A methionine sits in the middle of the binding site on (+)-neomenthol dehydrogenase, a protein from flowering plants (Mesangiospermae). Its long, flexible side chain belongs to a greasy stretch of helix that runs beside a β-strand. The 69-residue minibinder considered here lays its own helix against the target's helix and pairs its first strand with the target's strand.

Target sequence: MSGDKYYGIKHVIEAMLPLLVASSDGRIVNVSSIVGKLRVLNEELRQELDDVENLTEERLDELLGKFLKDFEAGEAEARGWPTVLSAYKVSKTTMNSYSRILAKRHPELRVNCVHPGYVKTDMTLYSGVLTPAEGASNVTKVALLPAGGPTGTFFVMGEEEPFV

Starting binder: QNFEVPKEFLDFLTELMKYFPKEGEGVIKVKNNMVIEFEPNLLIIRTKKGTKRFLFKNGELKEISEEEQ

Co-folded model of the target and the binder:
Amino acid sequence: MSGDKYYGIKHVIEAMLPLLVASSDGRIVNVSSIVGKLRVLNEELRQELDDVENLTEERLDELLGKFLKDFEAGEAEARGWPTVLSAYKVSKTTMNSYSRILAKRHPELRVNCVHPGYVKTDMTLYSGVLTPAEGASNVTKVALLPAGGPTGTFFVMGEEEPFV
Amino acid sequence: QNFEVPKEFLDFLTELMKYFPKEGEGVIKVKNNMVIEFEPNLLIIRTKKGTKRFLFKNGELKEISEEEQ
Repeated sequence: MSGDKYYGIKHVIEAMLPLLVASSDGRIVNVSSIVGKLRVLNEELRQELDDVENLTEERLDELLGKFLKDFEAGEAEARGWPTVLSAYKVSKTTMNSYSRILAKRHPELRVNCVHPGYVKTDMTLYSGVLTPAEGASNVTKVALLPAGGPTGTFFVMGEEEPFV
Repeated sequence: QNFEVPKEFLDFLTELMKYFPKEGEGVIKVKNNMVIEFEPNLLIIRTKKGTKRFLFKNGELKEISEEEQ
């Protein structure tokens, strides 16, 4: 289920927040995907989720709940959700949106999303160009950037990319 | 010298691993250049003094050697 991955990671992050806030250089790097770009969503959803200044966790959780209900009912397409890989796309756009909210709420932290690259795995049917070790290295590099670095940013193979 | 992970902190991380998704990954950096990597059934703690790996199994974290991965 698309929600299990998001909610599990969110729970871990929220449990770690007091420790991270108390530290002098706390950082979170969420592993995401290129399909986490908001352009995979319809125009209404894209505009709402891109409005980070007004987007809340409560609203984001509400939208994910609506998706899960519509998906289980077989109505995802009829309700305007993505038609191809909908659960994966919604999961990753939700993770990206949560990360942007978290970065705004905690300016003392560096919170970023990383697409590690197109890694050769069973899920990609071994069509990727990176080994798992190379993908993991791309994630770790962002976590270890110098102090004062970016926050609320999306990295794709070491380069900053728009969320949309 | 090798670094040690306080038991209370390891117990806290053990509880967190119960919620970590089966196919998820994440990296959290805490002060003193400590990096904690969450992977399915694997927890990795990296510091300037070394790296420790823990296998999550049966509700417990057990330290493993580089050879056992």

Nothing here is measured: structures and outcomes alike are computed predictions. Each variant is made from the best design so far, called the baseline, and compared with it.

## Arg53Tyr

Binder Arg53 lies on the fourth strand and has no lasting contact with the target. For the binder carrying Arg53Tyr, the predicted association is strongly disfavored relative to the baseline.

The variant cannot be placed on the target with any confidence. The contacts do not explain so large an effect, and the arginine stays.

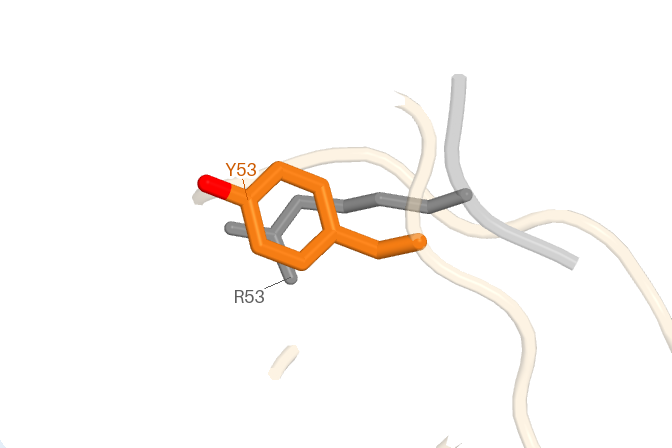
Arg53Tyr, with the old side chain in gray and the new one in orange; target residues, blue in the close-ups, are too distant to be drawn here. Each close-up shows one of several predicted models, with close polar atoms joined by dashes; only those that persist from model to model count as bonds in the text.

## Phe12Asp

Phe12, on the binder's helix, rests against target Ala15 and Met16, the central methionine. Swapped into the baseline, Phe12Asp is predicted to impair binding severely.

No reliable bound arrangement emerges. Aspartate is short and charged, so it probably both uncovers this nonpolar patch and resists being buried against it. The mutation is dropped.

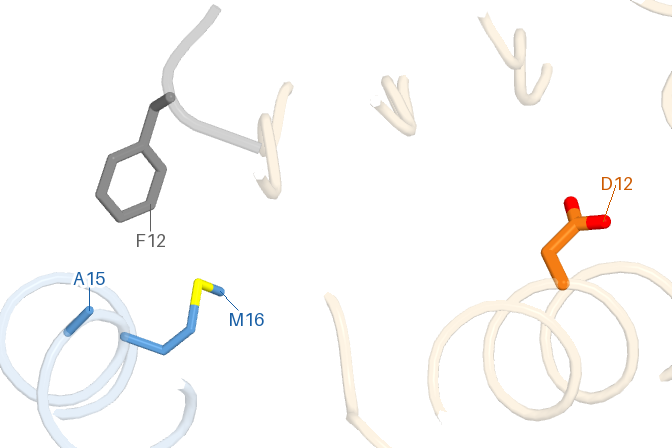
Phe12Asp, laid onto the baseline's pose, with target Ala15 and Met16.

## Ile28Phe

From the first strand, binder Ile28 reaches target Met16 and Leu20. In the Ile28Phe mutant, predicted binding is greatly enhanced.

The ring keeps both partners and adds the target's Val12, Ile13 and Ile28. It seems to fill a hydrophobic hollow between helix and strand that isoleucine only partly occupies. Nearby, binder Val27 now meets target Val139, and binder Lys29 forms a hydrogen bond to the backbone of target Asp25. Phe28 becomes part of the baseline.

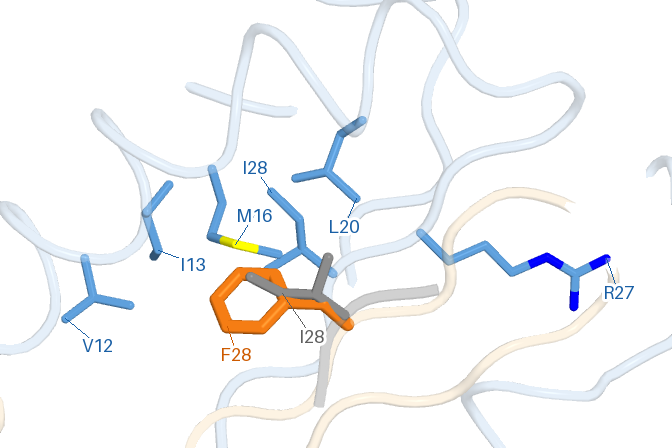
Ile28Phe among target Val12, Ile13, Met16, Leu20, Arg27 and Ile28.

## Phe9Ile

Phe9, on the binder's helix, leans on target Leu19. The computed result for Phe9Ile is essentially unaltered binding.

The shorter isoleucine makes no consistent contact with the target, which suggests that the ring's touch on Leu19 is worth little. The baseline keeps Phe9.

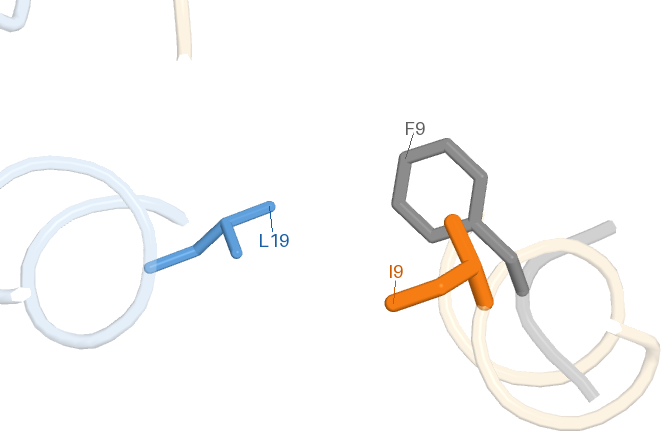
Phe9Ile with target Leu19.

## Lys31Asn

Binder Lys31, on the first strand, lies against Ser23 in a target loop and hydrogen-bonds to it through the backbone. Lys31Asn is predicted to be a wash.

Asparagine only grazes target Ser23 and Ser24. Apparently neither the positive charge nor close contact with this loop matters much, and Lys31 remains.

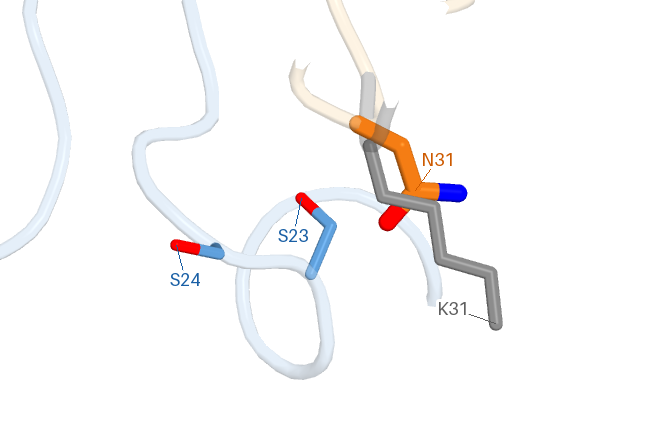
Lys31Asn with target Ser23 and Ser24.

## Glu39Lys

Glu39, on the binder's second strand, has no regular partner on the target. The charge-reversed variant Glu39Lys is modelled as an improved binder.

Lysine finds no regular partner either, so direct contacts do not account for the gain. Longer-range electrostatics is one possibility, since target Asp122 is in the neighborhood. Lys39 is carried forward alongside Phe28.

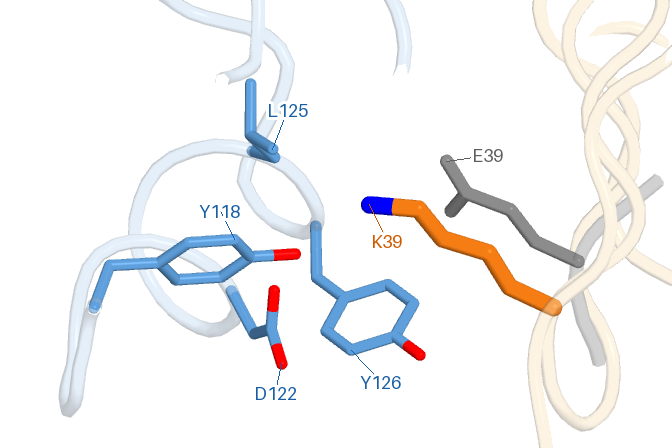
Glu39Lys with target Tyr118, Asp122, Leu125 and Tyr126.

## Lys31Gln

Binder Lys31 still touches target Ser23 and makes its backbone hydrogen bond there. With Lys31Gln, the predicted association is on par with the baseline.

Glutamine preserves both interactions. Taken with the asparagine result, this suggests a position that accepts polar side chains with or without a charge. The baseline is unchanged.

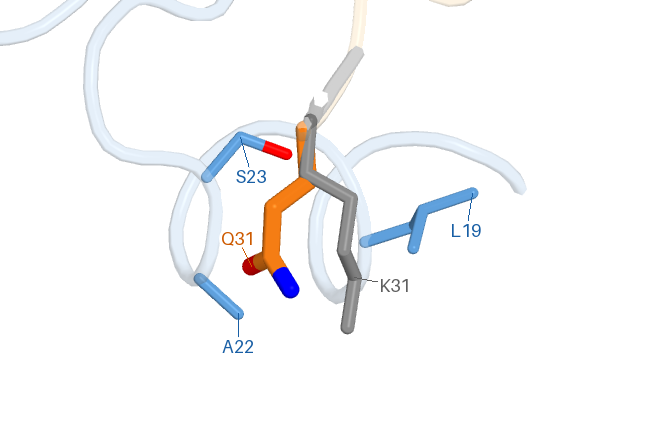
Lys31Gln with target Leu19, Ala22 and Ser23.

## Val27Phe

Binder Val27 takes part in the strand pairing: its backbone hydrogen-bonds to that of target Val29, while its side chain meets Val139 on another target helix. Introducing Val27Phe is predicted to impair binding.

Both interactions survive, and the ring even reaches target Val31. More contact need not mean a better fit, however. The ring may be too bulky here, and it lacks the branching at the β-carbon that suits valine to a strand. Val27 stays.

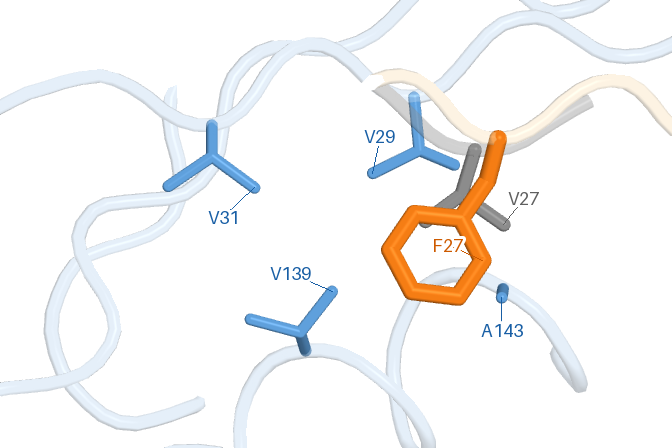
Val27Phe with target Val29, Val31, Val139 and Ala143.

## Val27Trp

Val27Trp puts a larger ring in place of the same binder valine, which pairs with target Val29 and touches Val139. In this mutant, predicted binding is diminished.

Tryptophan keeps the backbone bond and lies against target Val29, Val139 and Ala143. Binder Lys29 gains a salt bridge to target Asp25, while binder Val35 loses touch with target Leu144. As with phenylalanine, a bulky aromatic group probably sits awkwardly beside the paired strands, and it is not kept.

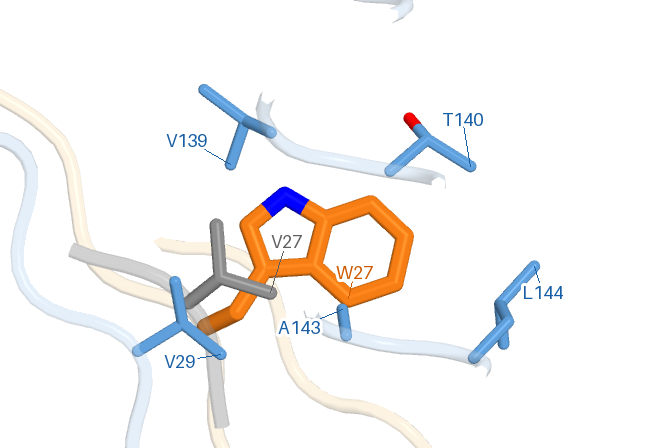
Val27Trp with target Val29, Val139, Thr140, Ala143 and Leu144.

## Arg53Tyr with Phe28 and Lys39

Binder Arg53 still has no persistent target contact, but the baseline now carries Ile28Phe + Glu39Lys. In this setting, Arg53Tyr is computed to leave binding about the same.

Tyrosine also stays out of steady contact, and Arg53 is retained. The same mutation is very damaging in the starting design, so its effect depends on the background. Perhaps a better-anchored interface tolerates a disturbance that a marginal one cannot.

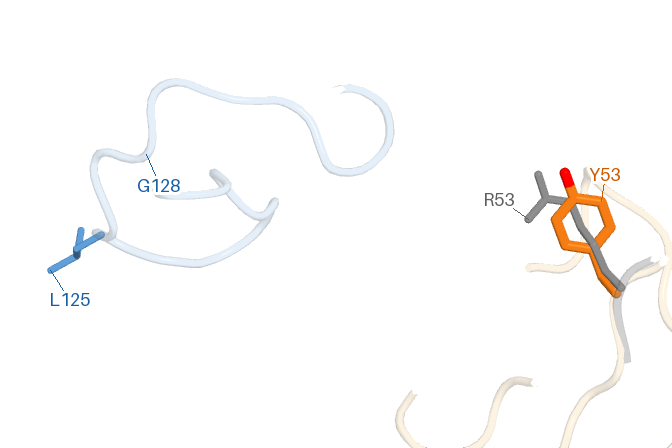
Arg53Tyr with target Leu125 and Gly128.

## Phe12Val

Binder Phe12 covers target Ala15 and Met16, and Phe12Val makes it smaller while keeping it nonpolar. The prediction is a setback.

Valine no longer holds contact with the target, and binder Val35 also parts from target Leu144. Since both valine and aspartate fare worse than phenylalanine, this position seems to need reach as well as hydrophobicity. Phe12 remains.

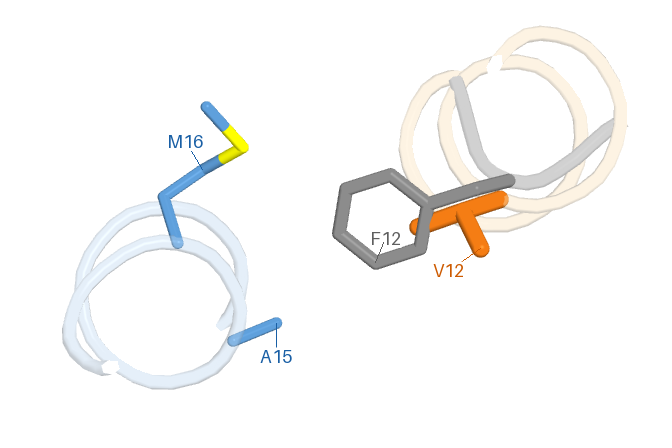
Phe12Val with target Ala15 and Met16.

## Val27Ile

Val27Ile adds a single carbon to the binder valine that pairs with target Val29 and rests on Val139. In the prediction, the variant behaves as a binder equivalent to the baseline.

Isoleucine keeps both interactions. Binder Lys29 gains the salt bridge to target Asp25 and binder Val35 loses target Leu144, just as with tryptophan, so those shifts alone are unlikely to explain tryptophan's result. A compact, β-branched side chain appears to be what suits this spot. The baseline keeps valine.

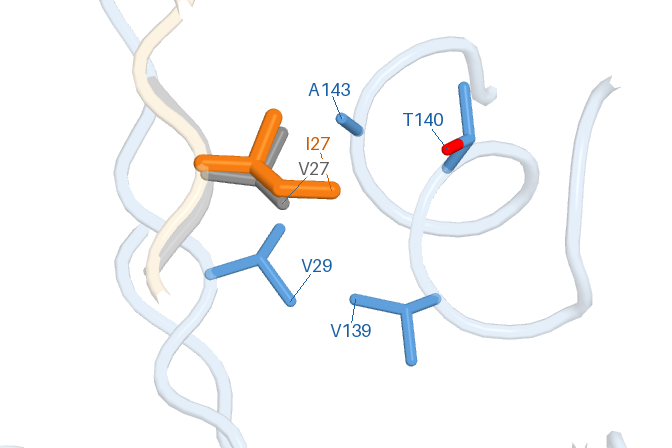
Val27Ile with target Val29, Val139, Thr140 and Ala143.

## Gly26Ile

Gly26, on the binder's first strand, has no side chain and only brushes target Val29. For the binder carrying Gly26Ile, the predicted association is favored over the baseline.

Isoleucine nestles against Ile9 and Ile13 of the target's helix and Ile28 and Asn30 of its strand. Binder Lys29 and Asn33 also pick up contact with target Leu144. The new side chain likely fills empty space in the groove that binder Phe28 occupies, and it may stiffen the strand too. Ile26 joins the baseline.

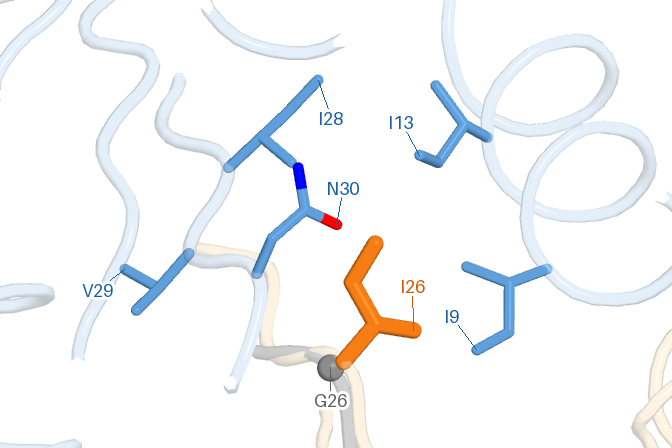
Gly26Ile with target Ile9, Ile13, Ile28, Val29 and Asn30.

## Tyr19Phe

Tyr19, on the binder's helix, sits against target His11. Swapping in Tyr19Phe, which removes the hydroxyl group, is predicted to make little difference to binding.

Phenylalanine meets the same histidine, so the ring seems sufficient for this contact. Tyr19 stays.

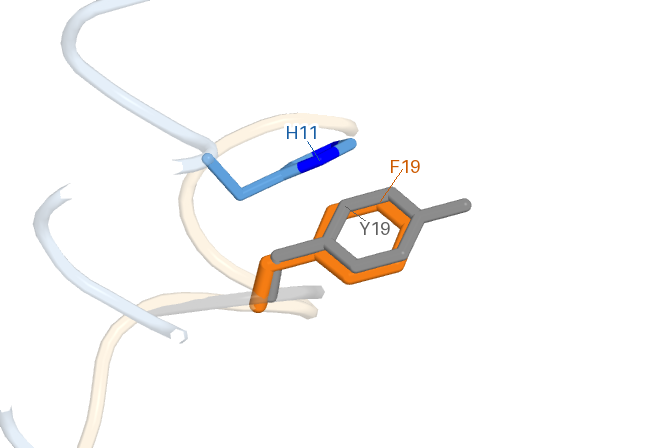
Tyr19Phe with target His11.

## Glu25Tyr

Binder Glu25, on the first strand, touches target Val31, and their backbones share a hydrogen bond. In the Glu25Tyr mutant, predicted binding is preserved.

Tyrosine maintains both interactions and extends to target Val139, while binder Ile26 loses contact with target Ile9. The gain and loss may cancel, or the backbone bond may simply matter more than the side chain. Glu25 is retained.

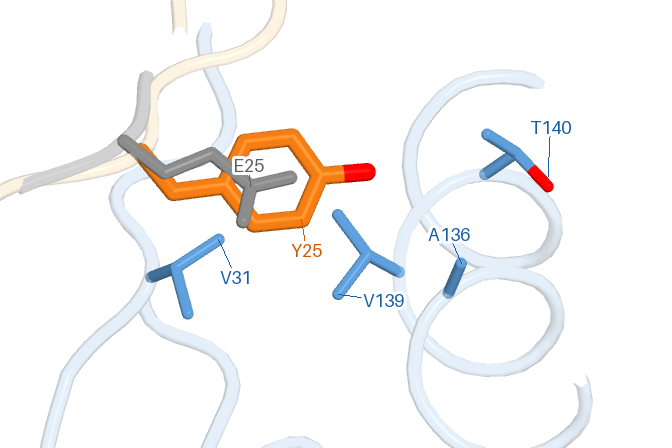
Glu25Tyr with target Val31, Ala136, Val139 and Thr140.

## Ile26Pro

Binder Ile26 is tucked against target Ile9, Ile13, Ile28 and Asn30. The computed result for Ile26Pro is weaker binding.

Proline only skims target Val29 and Asn30. The backbone hydrogen bond between binder Glu25 and target Val31 disappears, as does the contact between binder Phe20 and target Ile9. Proline has a constrained backbone and no amide hydrogen, so it probably distorts the strand as well as vacating the groove. Ile26 stays.

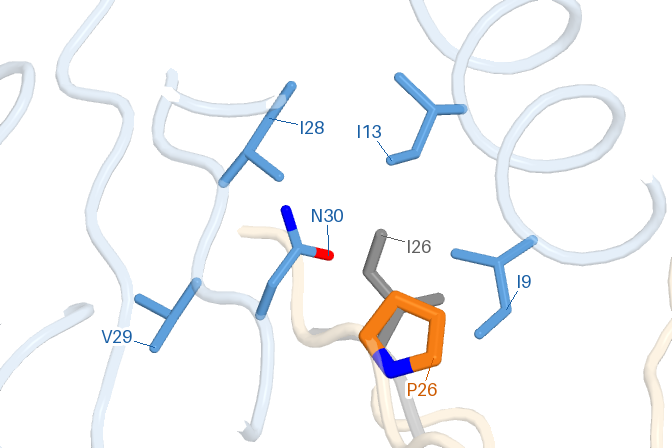
Ile26Pro with target Ile9, Ile13, Ile28, Val29 and Asn30.

## What the predictions favor

The best design carries Gly26Ile + Ile28Phe + Glu39Lys. It ranks far above the start, and its interface is predicted with confidence.

Final sequence: QNFEVPKEFLDFLTELMKYFPKEGEIVFKVKNNMVIEFKPNLLIIRTKKGTKRFLFKNGELKEISEEEQ

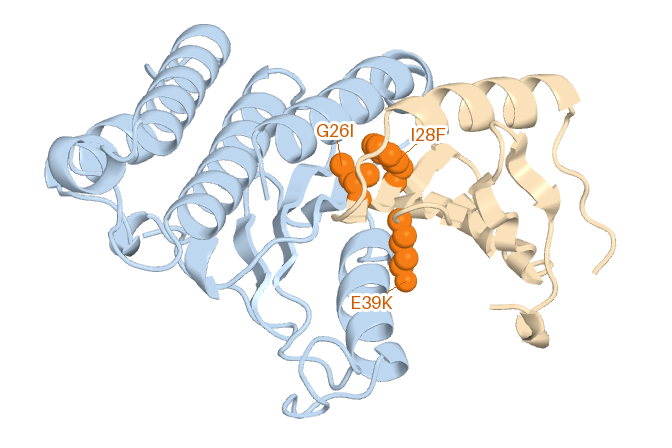
The final complex, with the target in pale blue, the binder in pale orange and the side chains from Gly26Ile + Ile28Phe + Glu39Lys as orange spheres.

The predictions favor a binder that pairs with the target's strand and fills the hydrophobic groove beside it. Binder positions 25, 27 and 29 supply backbone hydrogen bonds to target Val31, Val29 and Arg27. Between them, isoleucine at 26 and phenylalanine at 28 point into the groove. Because side chains alternate along a strand, position 27 faces the other way, toward target Val139, where compact valine or isoleucine is preferred.

On the binder's helix, position 12 favors a large hydrophobic side chain over target Ala15 and Met16. Lysine is preferred to glutamate at binder position 39, for reasons the contacts leave open. Binder positions 9, 19, 25 and 31 tolerate the mutations tried, while tolerance at 53 depends on the rest of the design. The predictions argue against glycine or proline at 26, aromatic bulk at 27, and a small or acidic side chain at 12.